The starting design was a helical minibinder of 92 residues, modelled with its second and third helices lying against the COX assembly mitochondrial protein from Malassezia. All structures and binding outcomes described here were computed, not measured.

Target sequence: MSSENKSRVMSNREYDRFLKDKKLEAFKRCDPLVQEFVHCSQNRLLSVAWACRQQNRNMFNCLREYMSDEAMAKAEKEYLDKNRPSS

Starting binder sequence: DEELRRIVLRRLRRIFRKVKRLIEEFMRAAKGKNPIKFFMLEEFDEYLDKRMDEIERRVKELDEKQLKEVYGQLAKFEEGLMEMLFDTIEVV

Backbone model:
Amino acid sequence: MSSENKSRVMSNREYDRFLKDKKLEAFKRCDPLVQEFVHCSQNRLLSVAWACRQQNRNMFNCLREYMSDEAMAKAEKEYLDKNRPSS
Amino acid sequence: DEELRRIVLRRLRRIFRKVKRLIEEFMRAAKGKNPIKFFMLEEFDEYLDKRMDEIERRVKELDEKQLKEVYGQLAKFEEGLMEMLFDTIEVV
């Protein structure tokens, strides 16, 4: 019973690694928006916090879209299907 | 002049500490419950560290006119950082 549930879910350590990988993938896919925020933030001191707010929002909205609950549930299922744990 | 610089740096550090404490509270609430929010907060926290270091470095190089400008912007900066934090963790 307990081991059956473990084979259908990730361990905390495995899940943390999975999240790290998905975060890196999301940053790669959202790179144009990340670069827009970086460009906006160049040569700004305090004004980044209000002048670049839309670029920051656009960047995180993109990241959130690739890491939404729906997207992450799909990715987790695909990961588990592809990376069957050996016990 | 150097007094104004110290005041600006002290205020900036206080602003960053306040925002960092909120990030830590939100991360603690999200840990093990909302991993996506936790990682988005972690990214914002990392960005804030790098930005704080850069801002402090630049403030040490500013002349008096620039320091007065920065001093006048501190409240807006704090508000802006708070809004960016909330944008990071909310879908509104």
């Amino acid at each position: 019973m307990s081991s059956e549930n473990k084979s259908r879910v990730m361990s905390n350590r495995e899940y943390d690694r999975f999240l790290k990988d998905k975060k890196l993938e999301a940053f790669k896919r959202c790179d144009p928006l990340v670069q827009e925020f970086v460009h906006c933030s160049q040569n700004r001191l305090l004004s980044v916090a209000w002048a670049c707010r839309q670029q920051n929002r656009n960047m995180f909205n993109c990241l959130r879209e690739y890491m939404s609950d729906e997207a992450m549930a799909k990715a987790e299922k695909e990961y588990l299907d592809k990376n069957r744990p050996s016990s | 002049d150097e007094e104004l610089r110290r005041i600006v740096l002290r205020r900036l550090r206080r602003i960053f500490r306040k925002v960092k404490r909120l990030i830590e509270e939100f991360m603690r609430a999200a840990k093990g419950k909302n991993p996506i929010k936790f990682f988005m907060l972690e990214e914002f926290d990392e960005y804030l560290d790098k930005r704080m270091d850069e801002i402090e470095r630049r403030v040490k190089e500013l002349d008096e006119k620039q320091l007065k400008e920065v001093y006048g912007q501190l409240a807006k900066f704090e508000e802006g950082l708070m809004e960016m934090l909330f944008d990071t963790i909310e879908v509104v």

The binder's helix 2 ran from the target's Lys23 and Met67, past Phe27 and Phe37, to a target loop carrying Arg44 and Leu45. Helix 3 returned over the target's Leu46, Ala49 and Trp50 and set acidic side chains against its Arg53 and Arg57.

Trial 1 put glutamine in place of Glu90, a binder loop residue that only grazed the target's Arg64. The variant was predicted to bind about as strongly as the starting design, which remained the current lead. Gln90 lay against Arg64 and hydrogen bonded to it, and binder Ile36 reached target Ser68, but these additions brought no evident advantage.

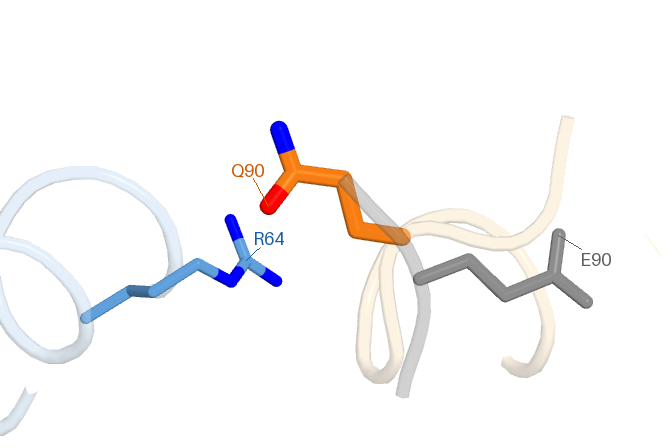
Glutamine (orange) in place of Glu90 (gray), with the target's Arg64 in blue. Each close-up shows one of several predicted models, with close polar atoms joined by dashes; the text goes by what most predictions agree on, which may be fewer bonds.

Trial 2 put valine in place of Phe77, which rested on the target's Leu46 and Ala49 from helix 3. Introducing it decreased the predicted affinity. Val77 kept Leu46 and met Trp50 but lost Ala49, so a short, branched side chain probably filled this hydrophobic patch less well.

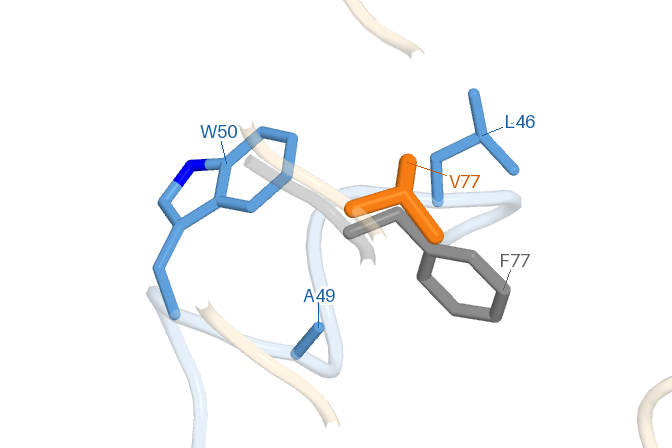
Valine in place of Phe77, with target Leu46, Ala49 and Trp50.

Trial 3 tried serine in place of Thr88 in helix 3, which touched the target's Phe60 and hydrogen bonded through its backbone to Arg64. Computed affinity roughly matched that of the current lead. Serine preserved both interactions, suggesting that threonine's methyl group contributed little.

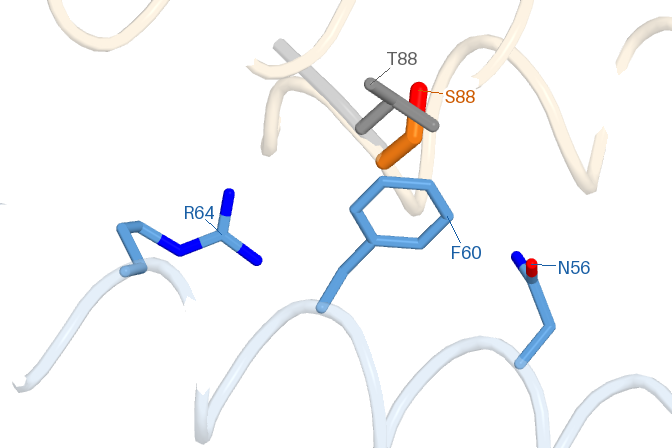
Serine in place of Thr88, with target Asn56, Phe60 and Arg64.

Trial 4 put tyrosine in place of Phe39, a helix 2 residue lying against the target's Lys23. All told, the variant was predicted to bind no differently. Tyr39 instead touched target Leu19 and hydrogen bonded to Asp16, apparently an even trade.

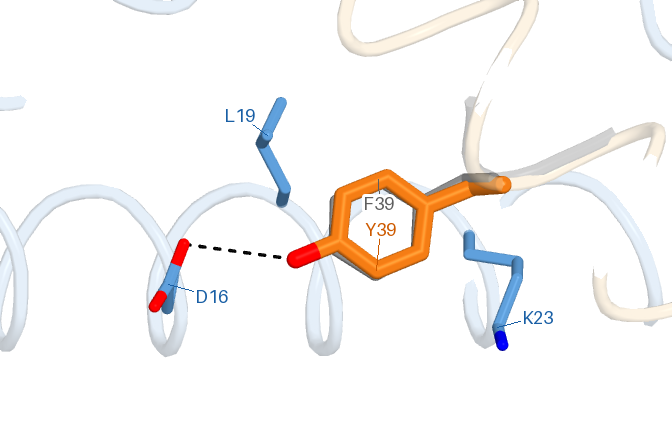
Tyrosine in place of Phe39, near target Asp16, Leu19 and Lys23.

Trial 5 examined isoleucine in place of Leu74 in helix 3, at the fringe of the target's Leu46. Modelled binding was unaffected. The isomer remained just as marginal, although binder Leu12 now settled against Leu46.

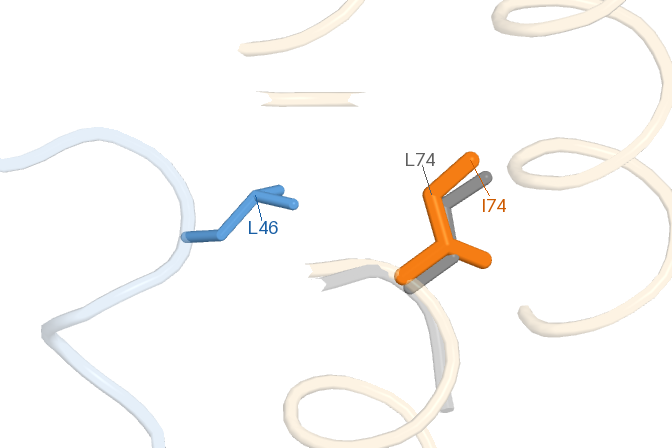
Isoleucine in place of Leu74, beside target Leu46.

Trial 6 put leucine in place of Met40, which reached from helix 2 to the target's Phe60, Leu63 and Arg64. In the prediction, this variant seemed to bind about as strongly as the current lead. Leucine met the same residues, so either flexible or branched hydrophobic bulk apparently served here.

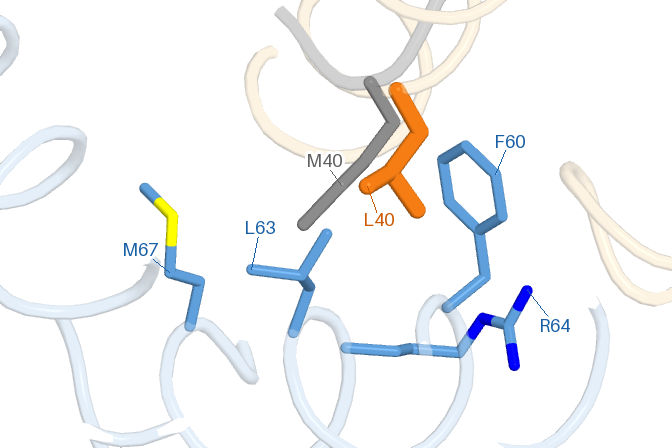
Leucine in place of Met40, among target Phe60, Leu63, Arg64 and Met67.

Trial 7 tried valine in place of Ile89, a helix 3 residue that brushed the target's Arg64. The change left predicted affinity essentially unaltered. Valine had no lasting contact with the target, but there had been little to lose.

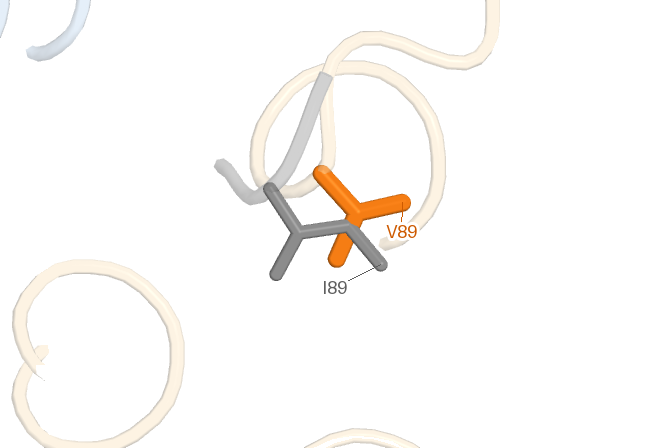
Valine in place of Ile89, with no target residue near enough to draw.

Trial 8 put methionine in place of Phe77, the helix 3 ring on the target's Leu46 and Ala49. Computed affinity stayed level with the current lead. Met77 retained only Leu46. Since methionine and valine both lost Ala49, that loss alone could not explain valine's result; side chain length or a better fit to the helix may have mattered more.

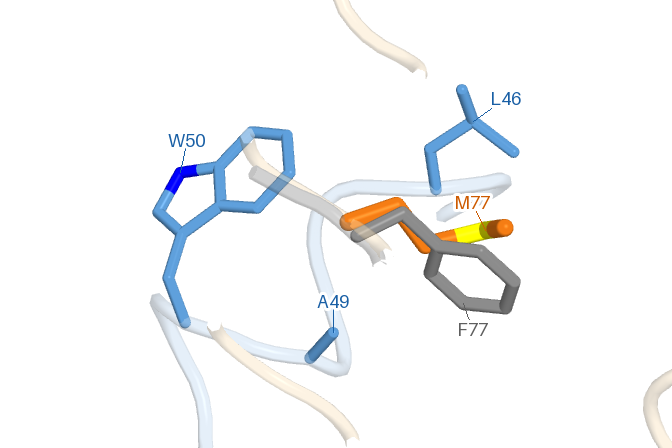
Methionine in place of Phe77, with target Leu46, Ala49 and Trp50.

Trial 9 put tyrosine in place of Gln73, which leaned on the target's Trp50 from helix 3. Overall, the variant was expected to bind much as before. Tyrosine also leaned on Trp50, and pairing the aromatic rings seemed to offer nothing extra.

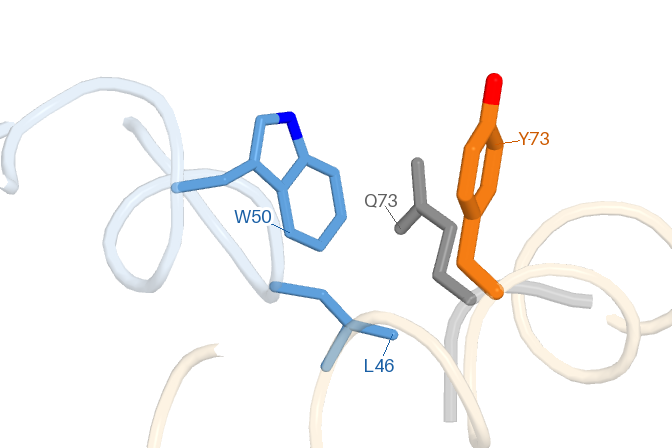
Tyrosine in place of Gln73, near target Leu46 and Trp50.

Trial 10 examined valine in place of Glu43, a helix 2 residue set against the target's Phe27. Predicted binding was enhanced, and this variant became the current lead. Val43 touched both Phe27 and Phe60 of the target, and the neighbouring binder Phe44 also came onto Phe60. Burying a carboxylate among aromatic rings costs it favorable contact with water, so a nonpolar side chain probably suited this surface better.

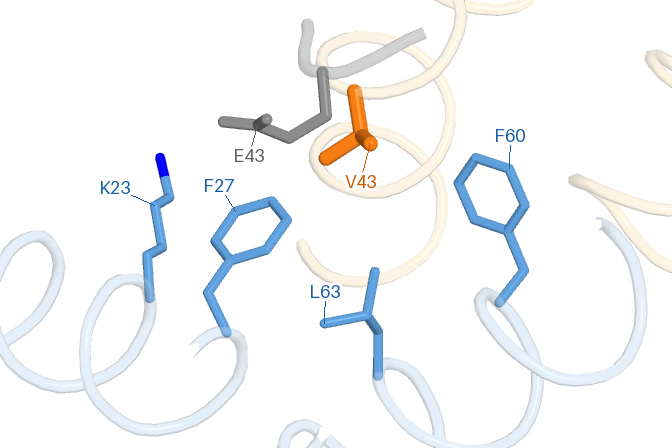
Valine in place of Glu43, with target Lys23, Phe27, Phe60 and Leu63.

Trial 11 put aspartate in place of Glu90. In the current lead, this loop glutamate lay against the target's Arg64 and formed a salt bridge with it. The variant appeared to bind about equally well in the model. Asp90 kept the contact without the salt bridge, suggesting that this charge pair was dispensable.

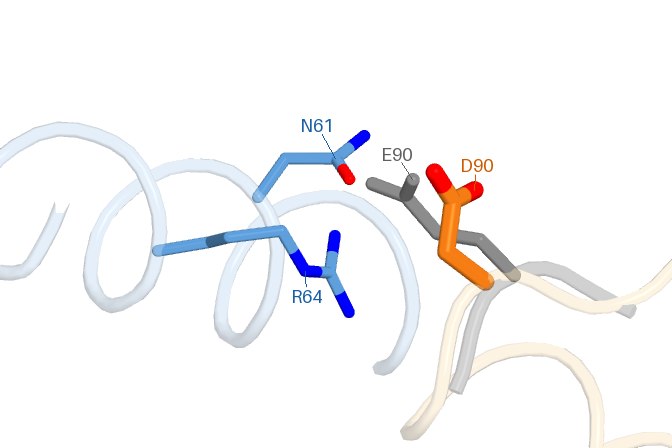
Aspartate in place of Glu90, near target Asn61 and Arg64.

Trial 12 tried phenylalanine in place of Tyr47, which met the target's Phe37 from helix 2. Removing the hydroxyl increased predicted affinity, and the change joined Val43 in the current lead. Phe47 kept Phe37 and added target Val48, while binder Arg51 gained a hydrogen bond to the backbone of target Ser41. The plain ring likely sat more comfortably between these nonpolar side chains than one carrying a polar tip.

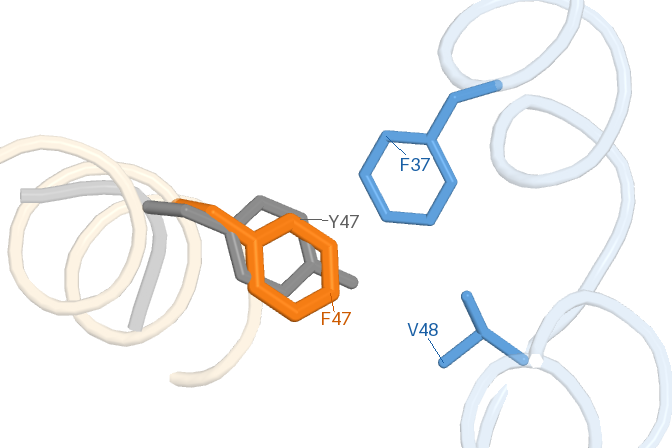
Phenylalanine in place of Tyr47, with target Phe37 and Val48.

Trial 13 put glycine in place of Glu83, a helix 3 residue that lay along the target's Arg53 in a salt bridge. Computed affinity was comparable to that of the current lead. Glycine scarcely reached Arg53. Binder Asp87 also paired with that arginine, which may have made the glutamate redundant.

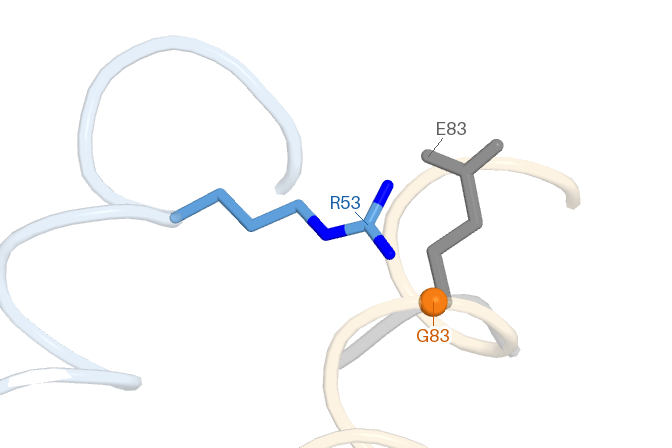
Glycine in place of Glu83, beside target Arg53.

Trial 14 put aspartate in place of Glu42, the helix 2 partner in a salt bridge with the target's Lys23. All told, the variant was predicted to bind more weakly. The bridge survived, while binder Phe39 lost a contact it had with target Phe27 and binder Met40 gained one with target Met67. The contacts did not settle the cause, though the shorter side chain may have shifted the local packing, and aspartate generally favors helices less.

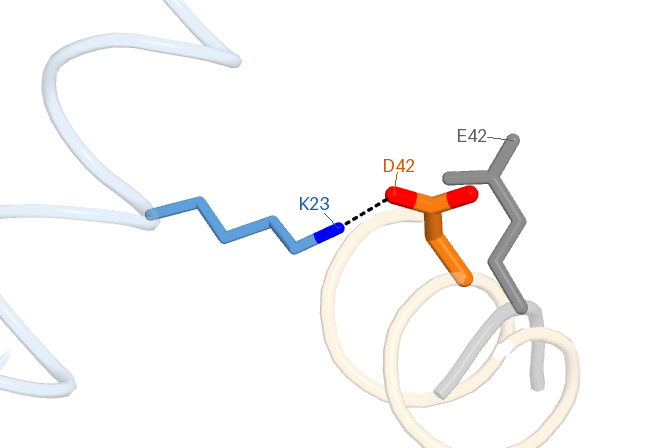
Aspartate in place of Glu42, beside target Lys23.

Trial 15 examined leucine in place of Phe26, in helix 1 and without a persistent target contact. Modelled binding was unaffected. Leucine likewise stayed off the interface, the probable reason that it made no difference.

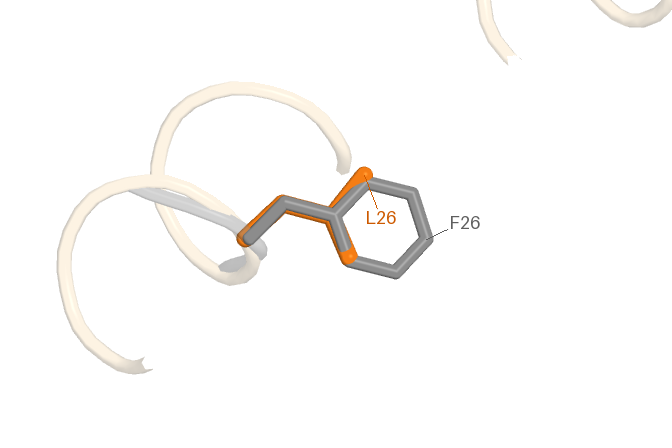
Leucine in place of Phe26, with no target residue close enough to show.

Trial 16 put tryptophan in place of Gly80, where helix 3 skimmed the target's Ala49. The variant was predicted to bind less strongly than the current lead. Trp80 touched target Ala49, Trp50 and Arg53, but binder Leu81 lost its hold on Ala49. The large ring may have wedged the helices apart, making contacts of its own at the expense of the existing fit.

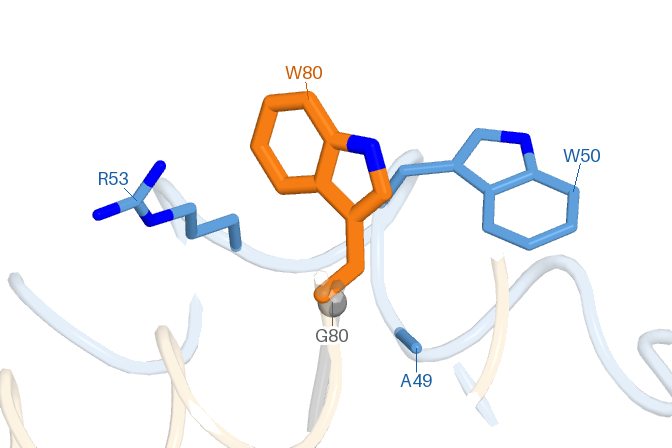
Tryptophan in place of Gly80, with target Ala49, Trp50 and Arg53.

Trial 17 tried tyrosine in place of Arg51 in helix 2, which hydrogen bonded to the target backbone at Ser41 and Arg44 and rested on Val48. Introducing it left predicted affinity about the same. Tyr51 bonded instead to the backbone of target Leu45 and Leu46 and touched Leu45 and Val48, while binder Phe47 lost Val48. One way of gripping this loop region apparently substituted for another.

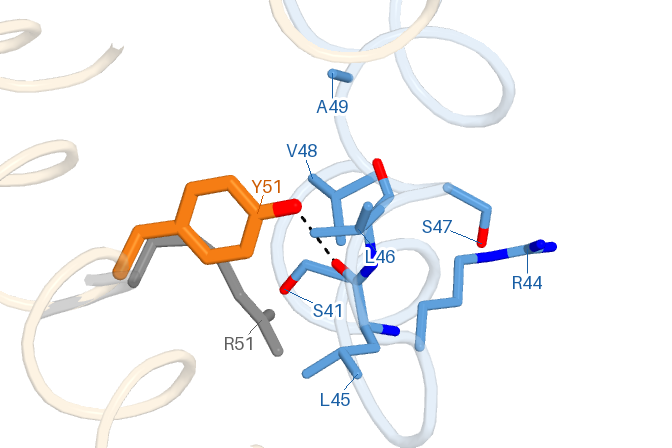
Tyrosine in place of Arg51, with target residues including Ser41, Arg44, Leu45, Leu46 and Val48.

Trial 18 put tryptophan in place of Val43, the helix 2 residue on the target's Phe27 and Phe60. Computed affinity roughly matched that of the current lead. Trp43 spread over target Phe27, Val34, Phe37, Val38 and Met59. Binder Pro35, Ile36 and Phe47 gained target Leu19, Leu63 and Ser41, respectively, while binder Phe39, Phe44 and Phe47 lost Phe27, Phe60 and Val48. The site seemed to accept bulk through a rearrangement whose gains and losses cancelled.

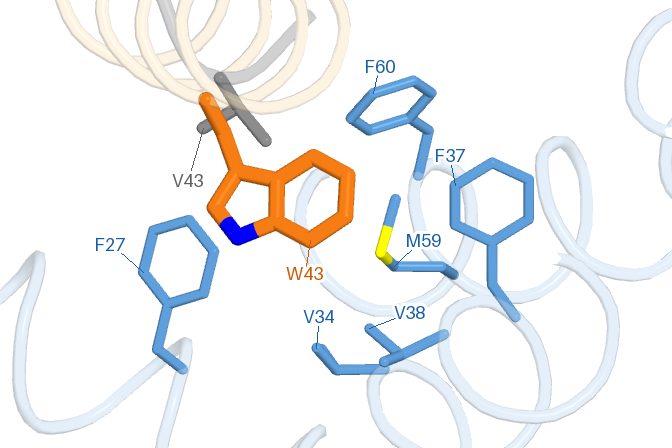
Tryptophan in place of Val43, among target Phe27, Val34, Phe37, Val38, Met59 and Phe60.

Trial 19 put threonine in place of Phe44, which lay against the target's Phe60 from helix 2. On balance, the variant was expected to bind more weakly. Thr44 hardly reached Phe60, and the smaller, more polar side chain probably left that ring less well covered.

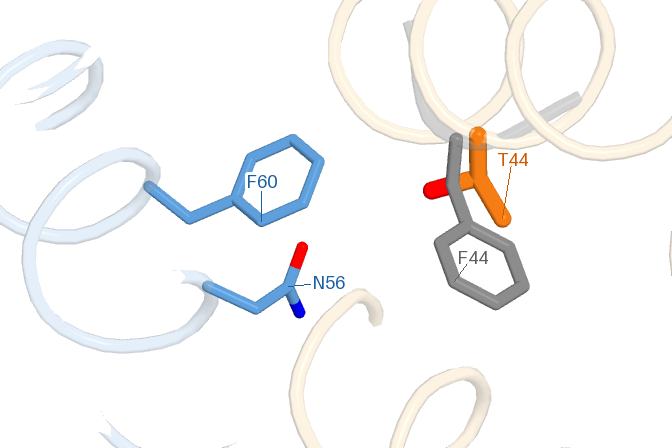
Threonine in place of Phe44, near target Asn56 and Phe60.

The best design overall carried valine in place of Glu43 and phenylalanine in place of Tyr47. It was predicted to bind more strongly than the starting design, and its interface was modelled with confidence.

Final binder sequence: DEELRRIVLRRLRRIFRKVKRLIEEFMRAAKGKNPIKFFMLEVFDEFLDKRMDEIERRVKELDEKQLKEVYGQLAKFEEGLMEMLFDTIEVV

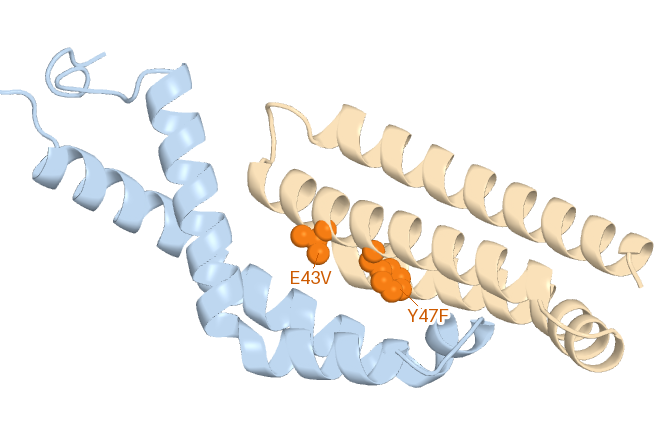
The whole final complex, with the target pale blue, the binder pale orange, and the changed side chains Val43 and Phe47 as orange spheres.

For this target, the predictions favored a nonpolar centre on binder helix 2: valine at 43 against the target's Phe27 and Phe60, phenylalanine at 44 against Phe60, and phenylalanine at 47 against Phe37 and Val48, with methionine or leucine nearby at binder position 40. Polar contacts flanked this centre. Glutamate was preferred to aspartate at 42, opposite target Lys23, and either arginine or tyrosine at 51 could hydrogen bond to the target backbone.

On helix 3, the predictions favored a sizeable hydrophobic residue at 77, phenylalanine or methionine, over target Leu46, and glycine over tryptophan at 80. Binder Met84 and Asp87 also sat in the interface but were never varied, while the salt bridges from 83 and 90 each appeared dispensable. The models argued against a charge at 43, a ring hydroxyl at 47, small branched residues at 44 and 77, and great bulk at 80, even when that bulk added contacts.